Biochemist: What are the two sequences?

Structural biologist: The target is a CheY-like chemotaxis protein from Gammaproteobacteria: MQQTPFRIATIQDDSEDNRLLARIFARDEFDVSSFETPRELIQYMRIQPVPHCVITDLTIKKSSGVELIEKIRHNTRWKDVPILVLAKSVSKQELIELNRLKINSYIVKPYQPPRLFSDVLKLLGLEVVTEKKAVKRKVLKH

The starting design is a 64-residue minibinder: NSSPMEREVDEANDRIQELMSELQKAIEEAERSGKPNPAIEREIERLLDEIERDIDKIQEIYEQ

A model of the two together, with the target as the first chain:
């Protein structure tokens, strides 16, 4: 087991949605920080270490998830953080912008918890050992 | 052993991931060239249409 957990930042305007994400990753290997607004995340960005992954919706009440991703990509420390987008719908214009901003994964809502778990593990360079549902670092070449 | 419905959704999500990767590459190529390229523009539009179709398919599955 790693000494320090993988940090995941989640941004959903619905607290129940954030709690579901936190439950999916409720294991010693993960540390979930949940935010309901872009402003909360931006304040977190100023003082906290870079998370290993960001999970965000495209609609955060009156705010744009695309604009939040843009701020992440323009932040010196966070510009390369893996980003997974959860959205029920997306316009063609948003798809272009998300890809220009180099998002790393996209899942259509409503989602299946095992799929989200697996996709986040792939972003972290981890794999599920299905026989015991353990998280294991997989061998990667760069 | 997933259900047929769950497998169909997983397959659509897999296609969306692949299409998003292809779209990202096509956009990079279009921007690298610095000038209009009708073939790349058609590819981008095709990829956008396919992504929308797979998103709609997933939503349709959950509605039925």
């Amino acid at each position: 087991m790693q000494q320090t957990p993988f940090r995941i930042a989640t941004i959903q305007d619905d607290s129940e949605d954030n709690r579901l994400l936190a439950r999916i990753f409720a294991r010693d290997e993960f540390d979930v920080s949940s935010f309901e607004t872009p402003r909360e995340l931006i304040q977190y960005m100023r003082i906290q270490p870079v998370p290993h992954c960001v999970i965000t919706d495209l609609t955060i009440k009156k705010s744009s998830g695309v604009e939040l991703i843009e701020k992440i990509r323009h932040n010196t420390r966070w510009k390369d953080v893996p980003i997974l987008v959860l959205a029920k719908s997306v316009s063609k214009q948003e798809l272009i912008e998300l890809n220009r901003l180099k998002i790393n994964s996209y899942i259509v809502k409503p989602y299946q918890p095992p799929r989200l778990f697996s996709d986040v593990l792939k972003l972290l360079g981890l794999e599920v050992v299905t026989e015991k549902k353990a998280v294991k670092r997989k061998v990667l070449k760069h | 052993n997933s259900s047929p419905m769950e497998r169909e959704v997983d397959e659509a999500n897999d296609r969306i991931q692949e299409l998003m990767s292809e779209l990202q590459k096509a956009i990079e190529e279009a921007e690298r060239s610095g000038k209009p390229n009708p073939a790349i523009e058609r590819e981008i539009e095709r990829l956008l249409d396919e992504i929308e179709r797979d998103i709609d398919k997933i939503q349709e599955i959950y509605e039925q």

Biochemist: And the site?

Structural biologist: It includes a target helix bearing K92, L95, I96, N99 and R100, the strand from S105 to V108, neighbouring loops, and R115 on another helix. The binder lays two helices across it. The first reaches from R115 to R100, and the second from I96 to P110. All structures and binding changes here come from computational predictions, with nothing measured.

Biochemist: What happens when the binder takes N13H and Y62N?

Structural biologist: That candidate is predicted to bind more tightly and becomes the running best. In the first helix, N13 touches only the target's R115, while histidine also reaches I107 and V108 and hydrogen-bonds to the V108 backbone. In the second, N62 still touches P110, trading tyrosine's hydrogen bond to Q112 for one to the P110 backbone. Backbone bonds plausibly fix the binder's position well, but either replacement could be responsible.

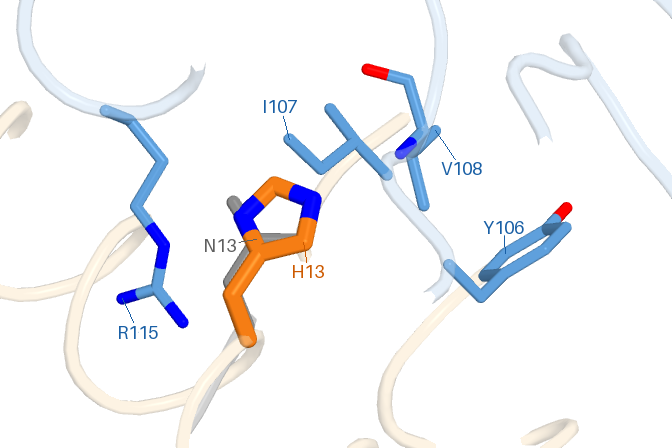
N13H near target Y106, I107, V108 and R115, with the old side chain gray, the new one orange and target residues blue. These views use one predicted model apiece and draw its polar contacts as dashes; only those that persist from model to model count as bonds in the text.

Biochemist: What about M20I with Q59N?

Structural biologist: The prediction is essentially unchanged, so neither is kept. Branched isoleucine gives up methionine's contacts with target L95, N99 and I103 and meets Y106 instead, as does the binder's I16. In the second helix, N59 preserves glutamine's hydrogen bond to the target's K88 backbone.

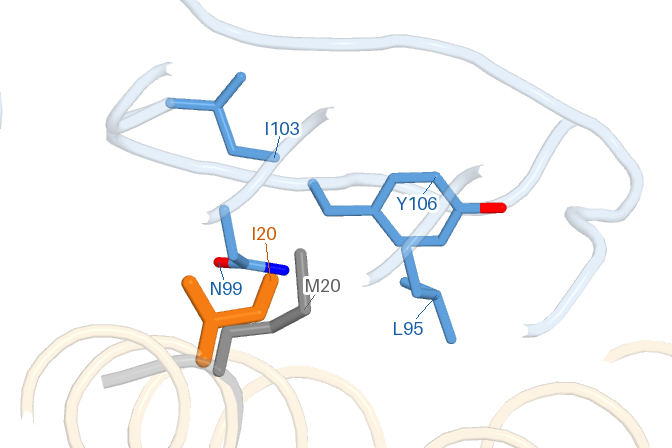
M20I with target L95, N99, I103 and Y106.

Biochemist: And Q17L together with L48A?

Structural biologist: This candidate comes out ahead in the prediction and is the new running best. L17 stays against the target's S105 but loses glutamine's hydrogen bonds to S105 and the Y106 backbone. In the second helix, A48 keeps K92 and I96 while letting go of L95, and the binder's I44 now reaches I96. Perhaps leucine is easier to shield from water, or alanine lets the helices settle differently; the pairing cannot separate those ideas.

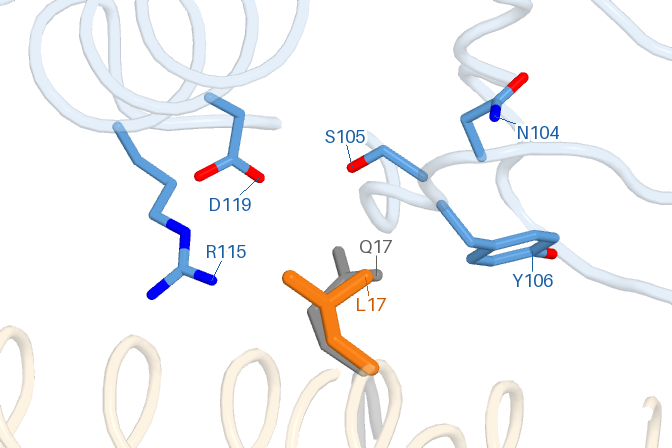
Q17L with target N104, S105, Y106, R115 and D119.

Biochemist: On that background, how do M20I and E45Q fare?

Structural biologist: They are predicted to be harmless, without improving on the running best. M20 now lies against target N99, I103, S105 and Y106, and isoleucine retains only N99. Q45 turns a salt bridge with the target's K92 into a hydrogen bond. That charge may be dispensable because the binder's D49 also pairs with K92.

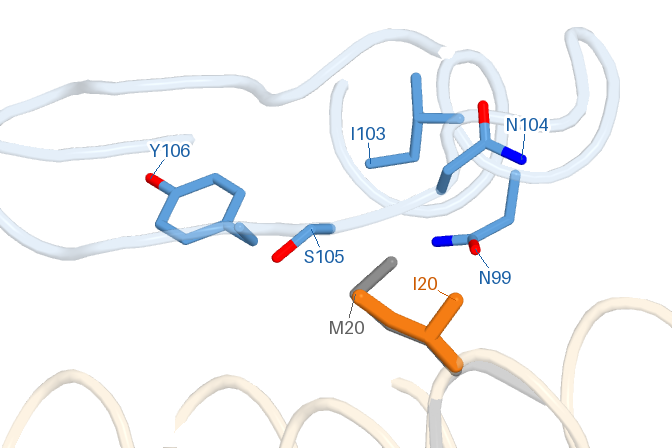
M20I with target N99, I103, N104, S105 and Y106.

Biochemist: What if M20I is paired with Q59N again, now that L17 and A48 are present?

Structural biologist: Predicted binding stays about level, and the running best stands. I20 again touches just N99, N59 holds the K88 backbone, and the binder's E28 loses some contact with target K102. Methionine's broad reach looks useful, yet losing it seems to cost little.

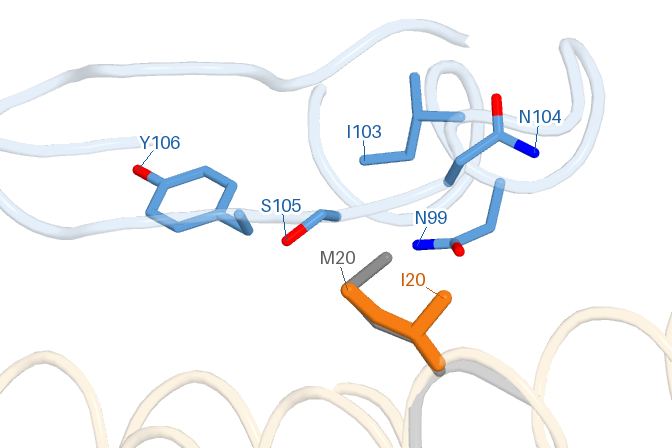
M20I beside target N99, I103, N104, S105 and Y106.

Biochemist: What do H13P and I58L do?

Structural biologist: The candidate is predicted to bind more weakly and is set aside. P13 still touches the target's R115 but loses I107 and the bond to V108, while the binder's D10 loses its salt bridge and hydrogen bond with R115. L58 meets V108 as isoleucine does, and new contacts from the binder's E63 to K88 and P110 do not make up the difference. I suspect proline, which cannot donate a hydrogen bond and tends to distort helices, though it is not tested alone.

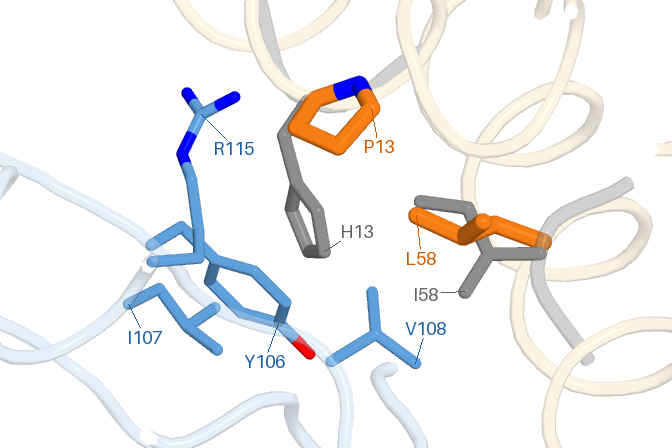
H13P and I58L with target Y106, I107, V108 and R115.

Biochemist: How about E31D and E52I?

Structural biologist: They come out neither ahead nor behind in the prediction and are not carried forward. The shorter D31 still forms a salt bridge with the target's R100. In the second helix, I52 gives up a hydrogen bond to the K92 backbone but lies against both K92 and L95, possibly an even exchange of polar for nonpolar contact.

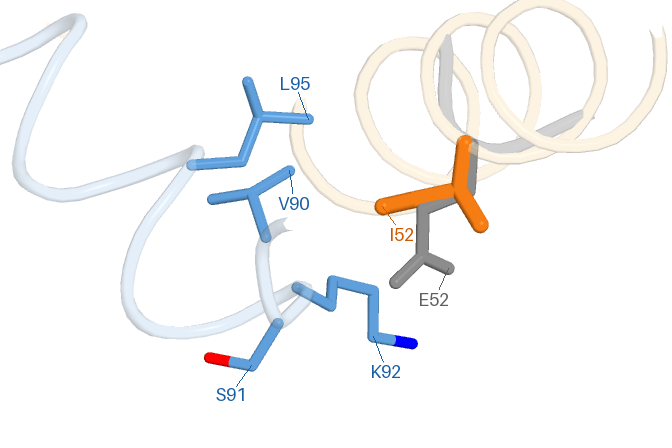
E52I with target V90, S91, K92 and L95.

Biochemist: And D10E with I51W?

Structural biologist: That pair is predicted to be harmful, so the running best stays. E10 keeps aspartate's interactions with R115. In the second helix, I51 touches only the target's L95, whereas tryptophan extends to N99 and Y106, and the binder's M20 shifts from N99 to N104. The large ring may crowd an already occupied space, although a cost from E10 is not excluded.

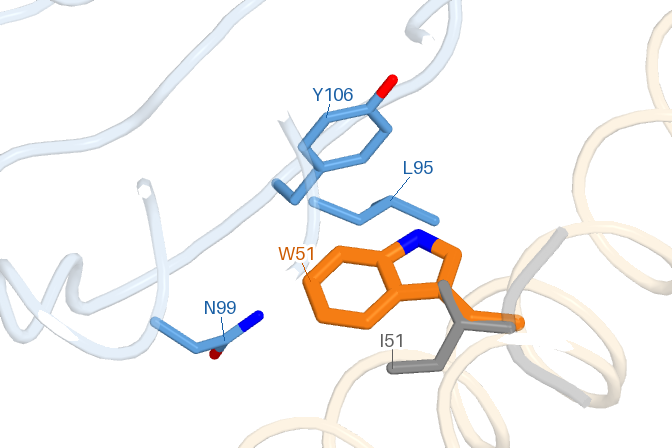
I51W with target L95, N99 and Y106.

Biochemist: Where do E28Q and I55M leave things?

Structural biologist: About where they are in the prediction, so neither is adopted. Q28 remains against the target's K102 without the salt bridge. M55 keeps isoleucine's contacts with Y106 and V108 and adds V90. A flexible hydrophobic side chain seems to suit this nonpolar patch too.

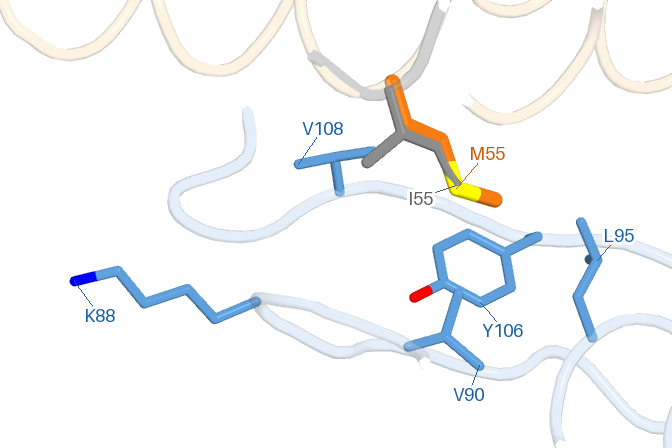
I55M with target K88, V90, L95, Y106 and V108.

Biochemist: What is the effect of Q59H and I61L?

Structural biologist: They are predicted to be harmless but no help, leaving the running best in place. H59 keeps the hydrogen bond to the target's K88 backbone and rests against K88 and V108, while the binder's N62 loses some contact with P110. Neither isoleucine nor leucine at 61 consistently reaches the target.

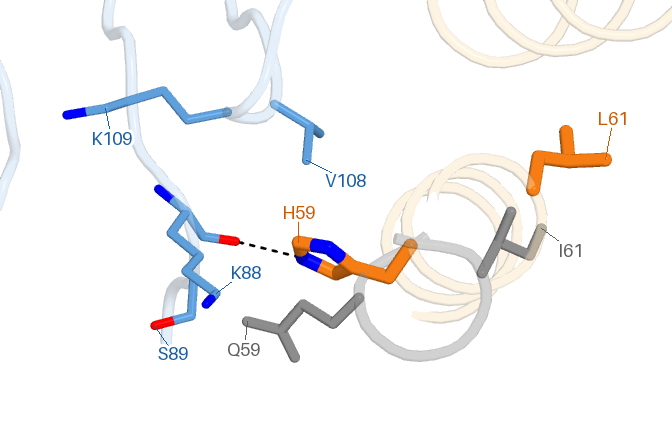
Q59H and I61L with target K88, S89, V108 and K109.

Biochemist: What about H13F and L23K?

Structural biologist: This candidate is predicted to bind far more weakly and is dropped. Its placement on the target is too uncertain to read new contacts from. Phenylalanine's ring cannot make histidine's hydrogen bond to the V108 backbone, and lysine puts a positive charge where L23 meets the target's N99, near R100. Either could matter, but that is chemical inference only.

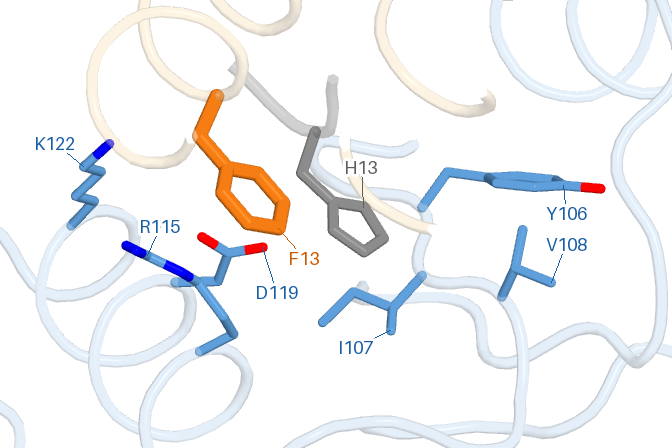
H13F with target Y106, I107, V108, R115, D119 and K122.

Biochemist: And L23M with I27L?

Structural biologist: Predicted binding hardly moves, and the running best is retained. Both sit in the first helix, facing the target's helix. M23 keeps N99 and adds I96, while L27 touches N99 and R100 just as isoleucine does. Medium-sized hydrophobic side chains appear interchangeable here.

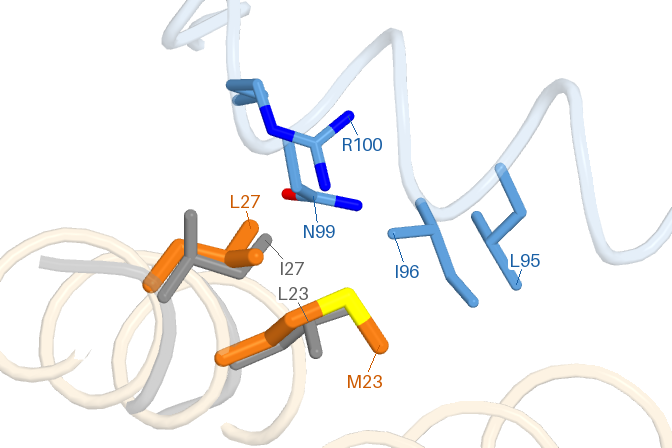
L23M and I27L with target L95, I96, N99 and R100.

Biochemist: What if those positions take L23Y and I27A?

Structural biologist: The candidate comes out far behind in the prediction and is discarded. Y23 still touches N99, but A27 no longer holds contact with the target. Other binder residues lose contacts too: M20 with N99, E28 with K102, and I44 with I96. A gap left by alanine, tyrosine's bulk, or both may unseat this end of the interface.

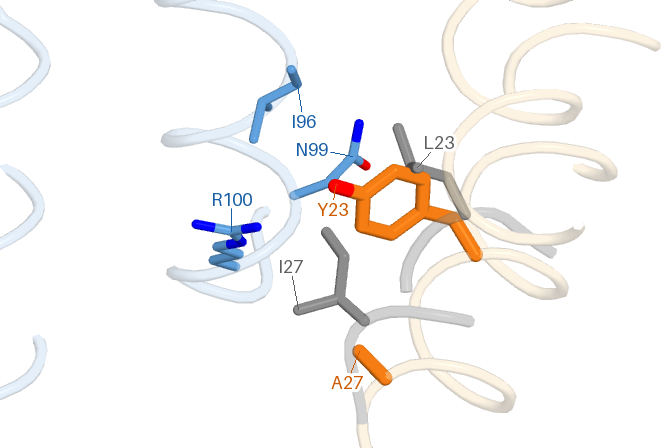
L23Y and I27A with target I96, N99 and R100.

Biochemist: How do Q24H and I27D compare with the running best?

Structural biologist: They are predicted to be very harmful and are not kept. Q24, in the first helix, hydrogen-bonds to the target's N99 and the I103 backbone; histidine loses both bonds and touches only K102. D27 hydrogen-bonds to N99 but gives up isoleucine's nonpolar contact with N99 and R100, and the binder's E28 loses its salt bridge to K102. Both candidates lacking a sizeable hydrophobic residue at 27 fare badly, which suggests a need for one, though each carries another replacement.

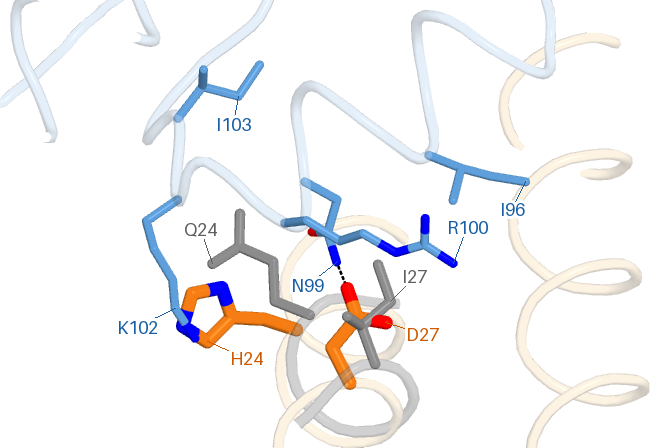
Q24H and I27D with target I96, N99, R100, K102 and I103.

Biochemist: What happens with I44F and I58M?

Structural biologist: The prediction is for much weaker binding, so the running best holds. F44 loses isoleucine's contact with the target's I96, while M58 still meets V108. On the other binder helix, H13 loses I107 and its V108 bond, bonding to D119 instead, and D10 loses its hydrogen bond to R115. The binder may shift as a whole, but the contacts do not show which replacement causes it.

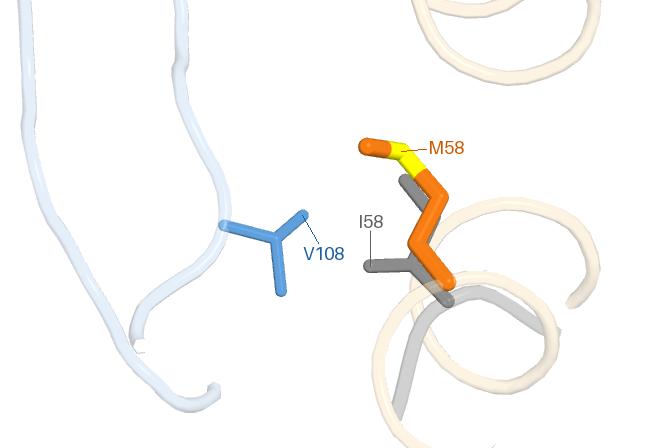
I58M with target V108.

Biochemist: And D10H with E31Q?

Structural biologist: Together they are predicted to be harmless, with no gain, and neither is kept. H10 loses the salt bridge to the target's R115 but still hydrogen-bonds to it and lies against it. Q31 only grazes R100. These salt bridges at opposite ends of the first helix seem expendable, perhaps because the binder's D14 also pairs with R115 and I27 covers R100.

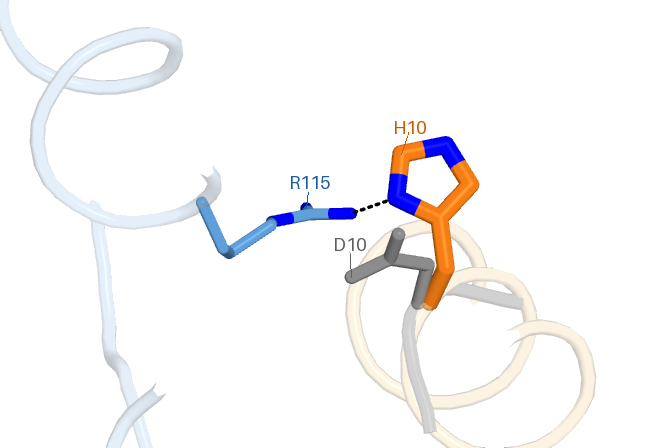
D10H with target R115.

Biochemist: Which design is best overall?

Structural biologist: The one carrying N13H, Q17L, L48A and Y62N, which is predicted to bind more tightly than the start, with a confidently modelled interface: NSSPMEREVDEAHDRILELMSELQKAIEEAERSGKPNPAIEREIERLADEIERDIDKIQEINEQ

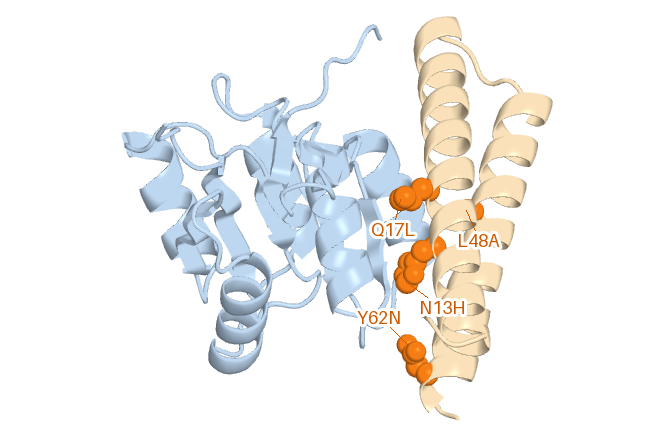
The whole final complex, with the target pale blue, the binder pale orange and side chains that differ from the start as orange spheres.

Biochemist: So what does this target want from a binder?

Structural biologist: The predictions favor hydrophobic contact framed by hydrogen bonds to the target's backbone, though paired replacements make each assignment tentative. The binder's H13 bonds to V108, Q24 to I103, and N62 to P110, while glutamine, asparagine or histidine at 59 serves K88. Leucine or methionine at 23 and isoleucine or leucine at 27 cover the target's helix around N99. L17 suits S105, A48 and I44 meet I96, I51 meets L95, and I55 and I58 cover V108.

Acidic binder residues complement the target's K92, R100, K102 and R115, but individual salt bridges appear negotiable, as does methionine at 20. The predictions argue against proline or phenylalanine at 13, lysine at 23, histidine at 24, alanine or aspartate at 27, and bulky aromatics at 23, 44 or 51. They also counsel caution at 58, where both replacements appear in candidates that fall behind.